This site poses a mixed chemical problem. The target offers a long, mostly helical surface, where greasy side chains such as Ile37, Val41, Phe86, Phe90, Ile100 and Met104 lie close to charged ones such as Glu108, Lys135, Lys139 and Asp142. A short loop, Ala110 to Asn113, adds exposed backbone. A binder has to cover the grease without stranding the polar groups, and a side chain that suits one patch may be wrong a helical turn away.

The target is a chemotaxis protein from Oscillatoriales; the sequence shown may be only one of its domains.

Target sequence: MPARSHQFTITALGAAALVIGCTNAKVSQCHKLIQGINHGVQAIADVELNRSTTALQIGTALDTTTKKLEKLPLKDEKLQAFRRRFVIVFTALSQAFSEIGEAMSLVEIAQPNQAGITTTHTAKTKVETTSKSIKKISKDADKLAAEINTYCQFSQD

The binder is a 94-residue minibinder. In the starting model, its helix 2 lies along target residues from Ala103 to Lys135, while its helix 3 runs past Val41, Phe86, Phe97 and Ile100. Loops at either end add further contacts.

Starting binder sequence: MRKKKTPEELKEYFEANENNEDIEYDKDDLMLYFVVMLEEVAEELEEDAEEEEEDEEDDEEDEDDVGYLSRNFGRRALKIAILILRAAIRNLRR

Backbone model:
């Protein structure tokens, strides 16, 4: 309920009805989805990247963003589908960052023997596989962002 | 301590001794070997991030966090991953 900060929403509702129209309902939902995604990206960018807990903090920020996106009151079916796809993107990124952190932990506790070499090679494989996942996620996310931007332009380009 | 291996020597050493049950080594060398691998991954990701993308296009119409998603969102996610790897490399040097 605090989303109605009472200043412009209340006044704009009385002003011209251009926000109230049926196309404005989709525009409002588009803005909410886009804001939710951009705030998630900003929260990730705000994490201090030179700390040992960086991967965990980014994962937490992504999980928080996912939960906020799922709560958005989207009725538009395409926006719901876009939300699902972005939730997949953020979840996959969260898992990828967690896997990088886990790989580092494996090497940090590796024993100074053959088993330690095996553990380090396992960590290497995990980082390599995760890197390929991040590259794919990156491309998927750019395509998805473009699709959302196009859809949310409506007919007023 | 005075036997600091180069990146190439670290790779050769640990790859040649993968099945050596009697191997003994300095754990700092194992950590440096892993750092070398992380640096290679980060460099590959940096090359991907340098693919040209037009990421200045939505500056005219509105603020990115209100009206449009940045067209470089995925590229920003990739840059964040690179920064995490670089931070991990720095932490492992401790």
């Amino acid at each position: 309920m605090p989303a109605r900060s009472h200043q412009f929403t209340i006044t704009a509702l009385g002003a011209a009805a251009l926000v109230i129209g049926c196309t404005n309902a989709k525009v409002s939902q588009c803005h909410k989805l886009i804001q939710g995604i951009n705030h998630g990206v900003q929260a990730i960018a705000d994490v201090e990247l030179n700390r040992s807990t960086t991967a965990l903090q980014i994962g937490t920020a992504l999980d928080t963003t996912t939960k906020k996106l799922e709560k958005l009151p989207l009725k538009d079916e395409k926006l719901q589908a876009f939300r699902r796809r972005f939730v997949i993107v953020f979840t996959a990124l969260s898992q990828a960052f967690s896997e990088i952190g886990e790989a580092m932990s494996l090497v940090e506790i590796a024993q100074p023997n053959q088993a330690g070499i095996t553990t380090t090679h396992t960590a290497k494989t995990k980082v390599e596989t995760t890197s390929k996942s991040i590259k794919k996620i990156s491309k998927d996310a750019d395509k998805l962002a473009a699709e959302i931007n196009t859809y949310c332009q409506f007919s007023q380009d | 301590m005075r036997k600091k291996k180069t990146p190439e020597e670290l790779k050769e050493y640990f790859e040649a001794n993968e099945n050596n049950e009697d191997i003994e080594y300095d754990k700092d060398d194992l950590m440096l070997y892993f750092v070398v691998m992380l640096e290679e991954v980060a460099e590959e990701l940096e090359e991907d991030a340098e693919e040209e993308e037009e990421d200045e296009e939505d500056d005219e119409e509105d603020e990115d966090d209100v009206g449009y998603l940045s067209r470089n969102f995925g590229r920003r996610a990739l840059k964040i991953a690179i920064l995490i790897l670089r931070a991990a490399i720095r932490n492992l040097r401790r």

Every structure here, and every gain, loss or tie, is a computed estimate, not a laboratory measurement.

Trial 1 makes the mutation p.Phe34Leu. Phe34, on binder helix 2, lies against target Ala103, Met104, Val107, Thr120 and Ala123. Predicted binding strength for the variant seems level with that of the parent, which stays unchanged. Leu34 keeps only Val107 and Thr120. Leucine is smaller but still hydrophobic, which may be enough here.

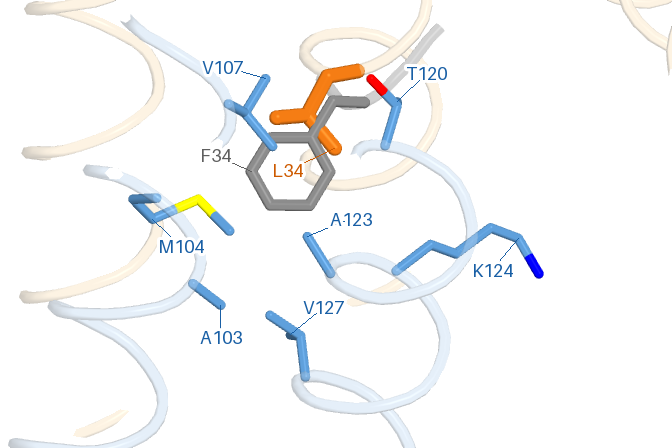
Close-up of p.Phe34Leu, with the old side chain in gray, the new one in orange and target residues, including Val107 and Thr120, in blue. Throughout, dashed lines are the polar contacts of just the one model drawn; the text follows the consensus of the predictions, so the two can differ.

Trial 2 makes p.Leu85Lys on binder helix 3, where Leu85 rests on target Ile100. The mutation is predicted to compromise affinity for the target, and the parent is kept. Lys85 finds no lasting partner on the target, and two contacts made by other binder residues, Glu18 and Ala81, also disappear. A likely reason is that a charged side chain gains nothing beside a hydrophobic isoleucine.

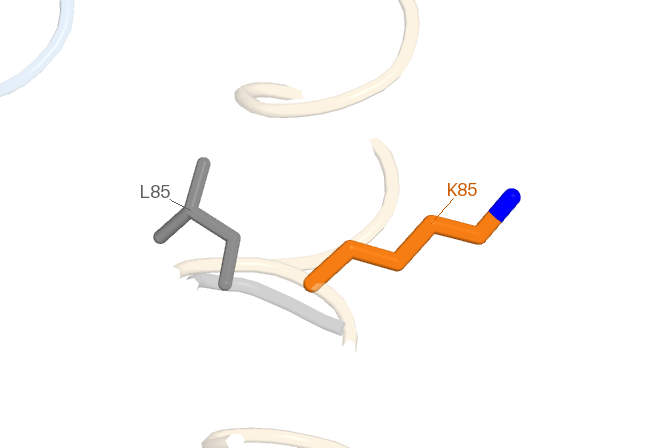
Close-up of p.Leu85Lys, with the old binder laid onto the new pose and no target residue near enough to be drawn.

Trial 3 makes p.Arg76Tyr. Arg76, on binder helix 3, only grazes target Val41, Gln42 and Ala45. If this change is made, binding is predicted to be comparable, so the parent stands. Tyr76 settles against Val41, but binder Glu52 now comes near target Asp142, a like charge, and binder Met31 loses Glu108. The small gain and these costs may roughly cancel.

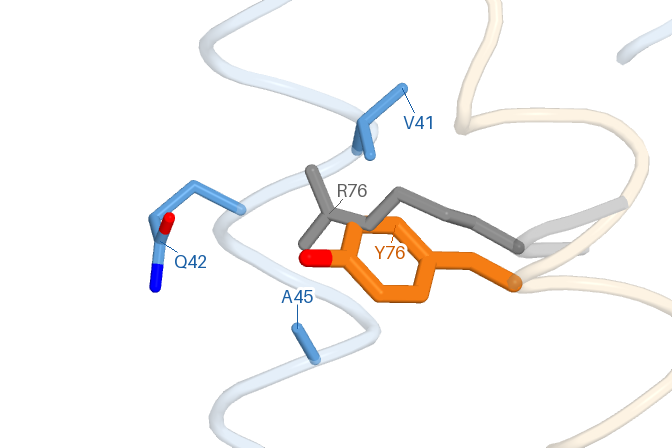
Close-up of p.Arg76Tyr beside target Val41, Gln42 and Ala45.

Trial 4 makes p.Tyr33Arg. Tyr33, on binder helix 2, touches target Thr120 and His121 and hydrogen-bonds to His121. Scored against the parent, the variant is predicted to bind equivalently, and the parent is retained. Arg33 holds none of those contacts, although binder Ile84 and Leu85 each pick up a new one, with Ala55 and Val127. The tie suggests that the tyrosine's contacts contribute little to the prediction.

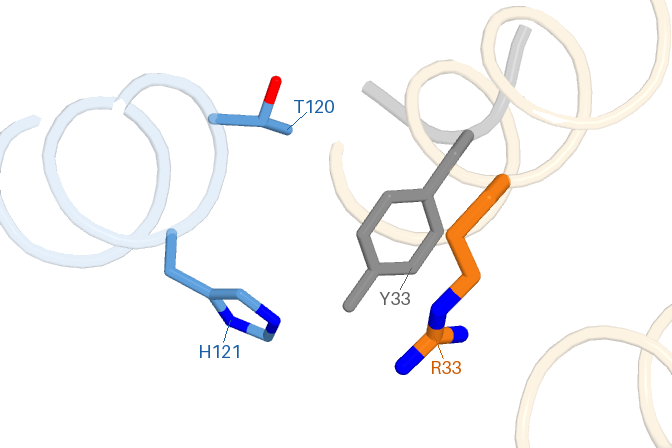
Close-up of p.Tyr33Arg beside target Thr120 and His121.

Trial 5 makes p.Val66Pro in the loop before binder helix 3, where Val66 lightly brushes target His31, Ile34 and Gln35. The variant is predicted to bind the target just as the parent does, and the parent carries on. Pro66 rests on Gln35 alone. One modest contact replaces a few faint ones, which fits a position at the margin of the interface.

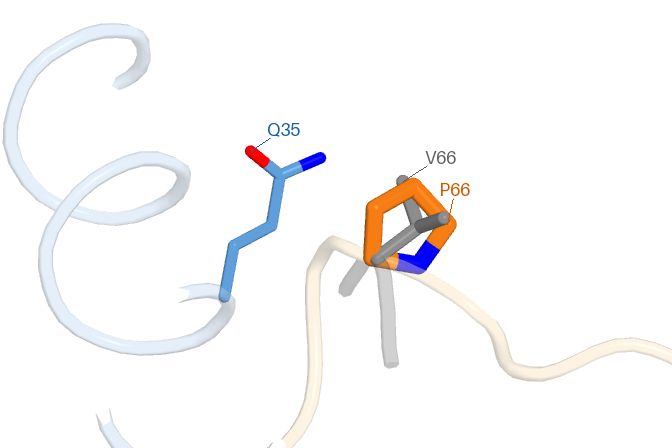
Close-up of p.Val66Pro beside target Gln35.

Trial 6 makes p.Leu78Met. Leu78, on binder helix 3, has only slight contact with target Ile134 and Ser138. Scoring places the variant level with the parent in predicted binding, so nothing is carried forward. Met78 does reach further, touching Ile134, Lys135 and Ser138. Both side chains are hydrophobic and similar in size, so the exchange may alter too little to matter.

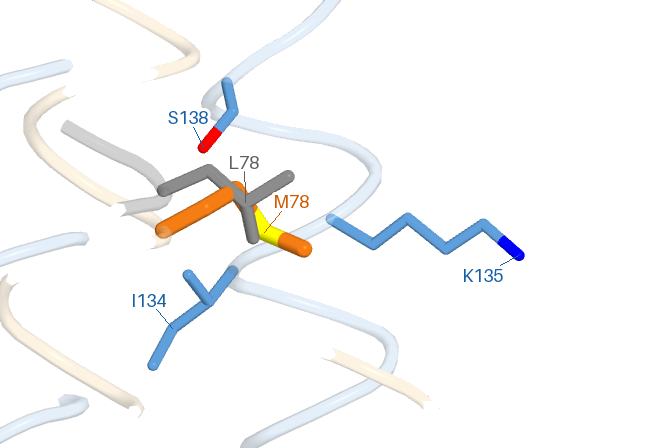
Close-up of p.Leu78Met beside target Ile134, Lys135 and Ser138.

Trial 7 makes p.Ser70Ile in the loop leading into binder helix 3, where Ser70 lies loosely near target Asn38 and Ala145. Predicted binding strength again seems level with the parent's, and the parent is unchanged. Ile70 leans on Asn38, and its backbone hydrogen-bonds to the same residue, while binder Met31 gives up Glu108. A greasy side chain probably gains little from a polar asparagine.

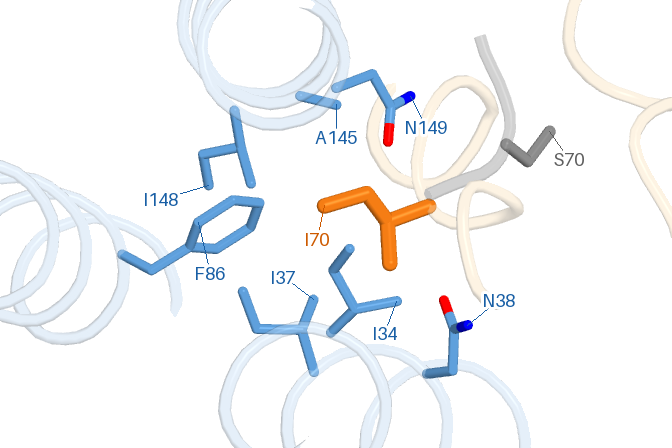
Close-up of p.Ser70Ile, with target residues including Asn38, Phe86 and Ala145.

Trial 8 makes p.Gly74Thr. Gly74, on binder helix 3, has no side chain to offer; its backbone hydrogen-bonds to target Ser138 and Asp142. The mutation is predicted to boost affinity by a large margin, and the variant becomes the new parent. Thr74 keeps the backbone bond to Asp142, and its side chain adds hydrogen bonds to Asp142 and to the backbone of Lys139, while also lying against Ser138. Threonine's hydroxyl probably suits this polar stretch, though contacts shift elsewhere too: binder Asn72 gains a backbone bond to Asp142, and binder Leu38 loses Val127.

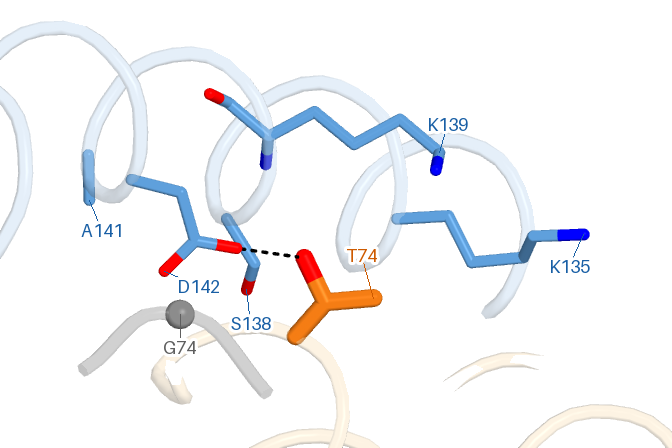
Close-up of p.Gly74Thr beside target Lys135, Ser138, Lys139, Ala141 and Asp142.

Trial 9 starts from the parent with Thr74 and makes p.Ala88Ile. Ala88, on binder helix 3, touches target Met104 and Glu108. If this change is made, binding is predicted to be better, and the variant, with both Thr74 and Ile88, is the parent from here on. Ile88 covers Ile100 and Met104, leaving Glu108. The larger hydrophobic side chain probably fills this greasy patch better. Binder Ile23 also comes to rest on Asn113 and Gln114, and the side chain of binder Tyr25 hydrogen-bonds to the backbone of Gln111.

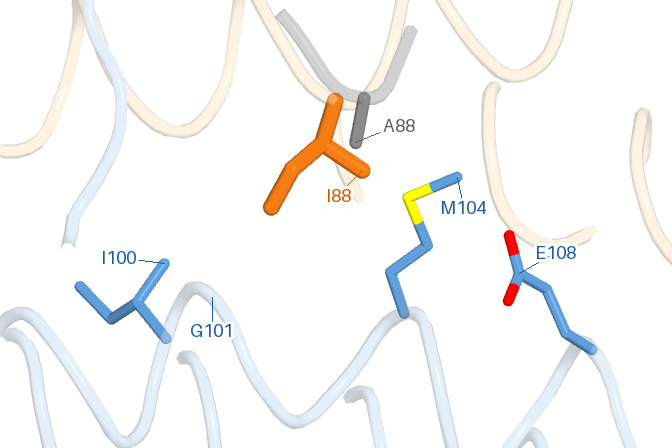
Close-up of p.Ala88Ile beside target Ile100, Gly101, Met104 and Glu108.

Trial 10 makes p.Asn19Asp in a binder loop, where Asn19 makes only faint contact with target Gln114. Scored against the parent, the variant is predicted to bind worse, so Asn19 stays. Asp19 sits beside Gln114 just as lightly. The mutation adds a negative charge, but the contacts do not show why that should hurt.

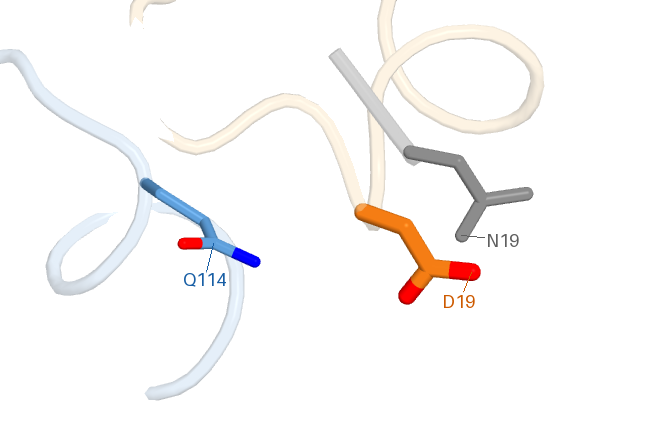
Close-up of p.Asn19Asp beside target Gln114.

Trial 11 makes p.Phe14Met. Phe14, on binder helix 1, lies against target Ile117. The variant is predicted to bind the target far more loosely, and the parent keeps Phe14. Met14 still touches Ile117, so the direct contact does not explain the drop. The losses are nearby: binder Ile23 leaves Asn113 and Gln114, and Tyr25 loses its bond to the backbone of Gln111. Perhaps the aromatic ring helps to hold that loop in place.

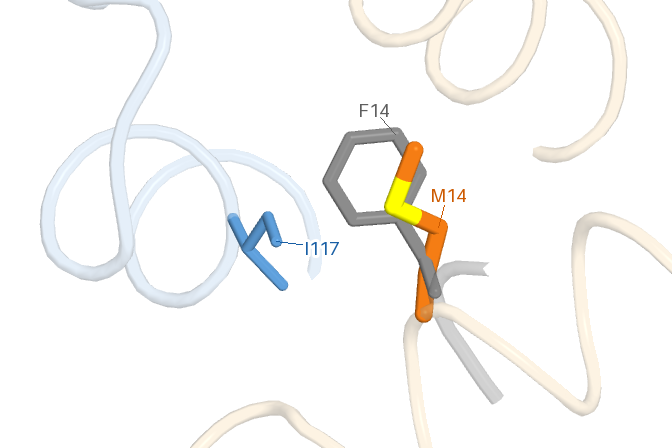
Close-up of p.Phe14Met beside target Ile117.

Trial 12 makes p.Ile23Gln in the same binder loop, where Ile23 covers target Asn113, Gln114 and Ile117. Scoring places the variant far below the parent in predicted binding, and Ile23 is retained. Gln23 keeps no lasting contact, and binder Tyr25 trades its bonds to the backbone of Gln111 and Asn113 for one to Gln114. A polar side chain is probably a poor substitute for a hydrophobic one over Ile117.

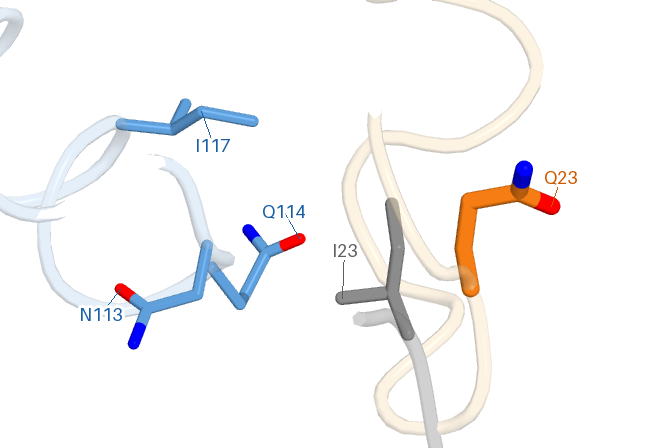
Close-up of p.Ile23Gln beside target Asn113, Gln114 and Ile117.

Trial 13 returns to position 66 with p.Val66Ile; in this parent, Val66 skims target Ile34 and Gln35. Predicted binding strength seems level with the parent's, which is left as it is. Ile66 touches His31 instead. Like proline before it, isoleucine changes only peripheral contacts, so this loop position seems tolerant.

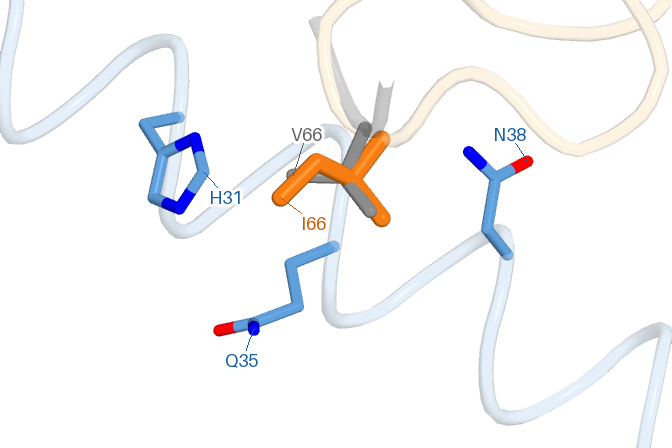
Close-up of p.Val66Ile beside target His31, Gln35 and Asn38.

Trial 14 makes p.Glu21Pro in a binder loop, where Glu21 lies at the edge of target Gln114. The mutation is predicted to spare affinity for the target, and the parent persists. Pro21 has the same faint contact with Gln114, which suggests that the glutamate's charge does little here.

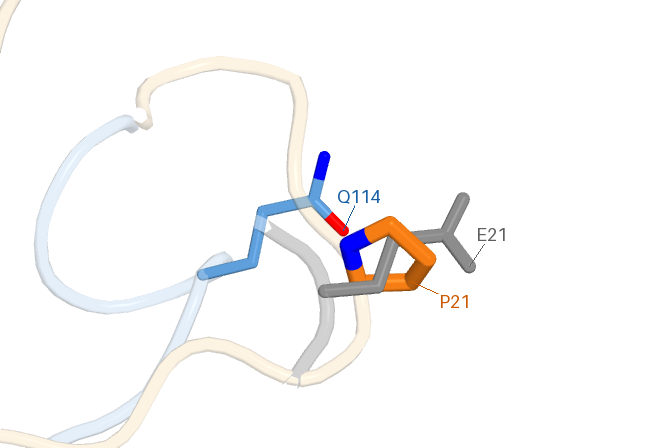
Close-up of p.Glu21Pro beside target Gln114.

Trial 15 makes p.Leu83Phe on binder helix 3, where Leu83 touches target Glu48. If this change is made, binding is predicted to be comparable, and Leu83 remains. Phe83 reaches Arg51 as well as Glu48, but binder Asn91 loses Met104. The bulkier ring finds mostly charged neighbors, which may be why it brings no gain.

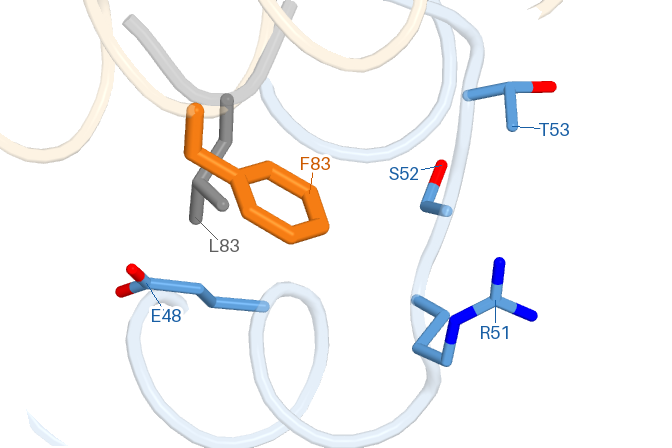
Close-up of p.Leu83Phe beside target Glu48, Arg51, Ser52 and Thr53.

Trial 16 makes p.Glu21His, again at the loop position near target Gln114. Scored against the parent, the variant is predicted to bind worse, and Glu21 stays. His21 actually makes firmer contact with Gln114 than glutamate does, so the contacts do not account for the loss.

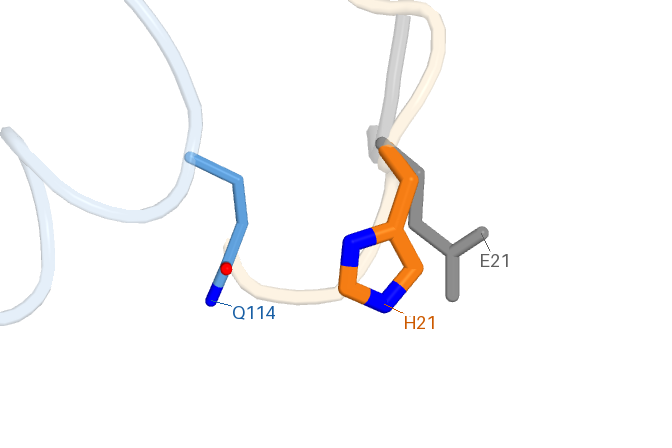
Close-up of p.Glu21His beside target Gln114.

Trial 17 makes p.Phe73Thr. Phe73, at the start of binder helix 3, touches target Val41, Phe86, Phe90, Ala141, Asp142 and Ala145, and its backbone hydrogen-bonds to Asp142. The variant is predicted to bind the target far more loosely, so Phe73 is kept. Thr73 retains only Val41, and binder Thr74 loses its bond to the backbone of Lys139. A small, partly polar side chain probably cannot fill the space of an aromatic ring among these hydrophobic residues.

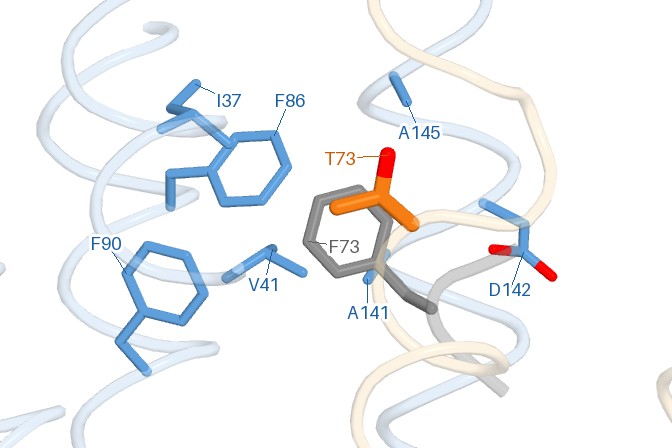
Close-up of p.Phe73Thr, with target residues including Val41, Phe86, Phe90 and Asp142.

The best design is therefore the parent carrying p.Gly74Thr and p.Ala88Ile, predicted to bind far better than the starting binder.

Final binder sequence: MRKKKTPEELKEYFEANENNEDIEYDKDDLMLYFVVMLEEVAEELEEDAEEEEEDEEDDEEDEDDVGYLSRNFTRRALKIAILILRAIIRNLRR

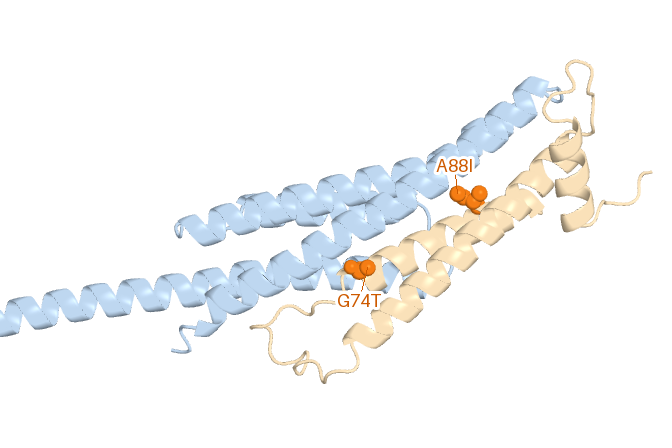
The whole final complex, with the target in pale blue, the binder in pale orange and the side chains that differ from the start as orange spheres.

What the predictions favor is a binder that matches each patch in kind. Position 73 wants a large aromatic side chain in the pocket formed by target Val41, Phe86, Phe90 and Ala145; threonine is too little. Next to it, position 74 favors a small side chain with a hydroxyl, able to bond with Asp142 and the backbone near Lys139. Further along helix 3, positions 85 and 88 face Ile100 and want hydrophobic side chains: lysine at 85 is disfavored, and isoleucine at 88 is preferred to alanine.

Around target Ile117, the predictions favor phenylalanine at 14 and isoleucine at 23. Methionine at 14 and glutamine at 23 are both costly, and both disturb the contacts of Tyr25. Near Gln114, aspartate at 19 and histidine at 21 are best avoided, though the reasons remain unclear; proline at 21 is tolerated.

Positions 33, 34, 66, 70, 76, 78 and 83 accept the substitutions tried, so they look like poor places to seek large gains, though other side chains there are untested. Leu69, which covers Ile34 and Ile148, and Asp48, which forms a salt bridge with Lys135, look useful in the model but are also untested. The broader lesson is that counting contacts is not enough: losing them at Tyr33 costs nothing in the predictions, while gaining one at position 21 does not help.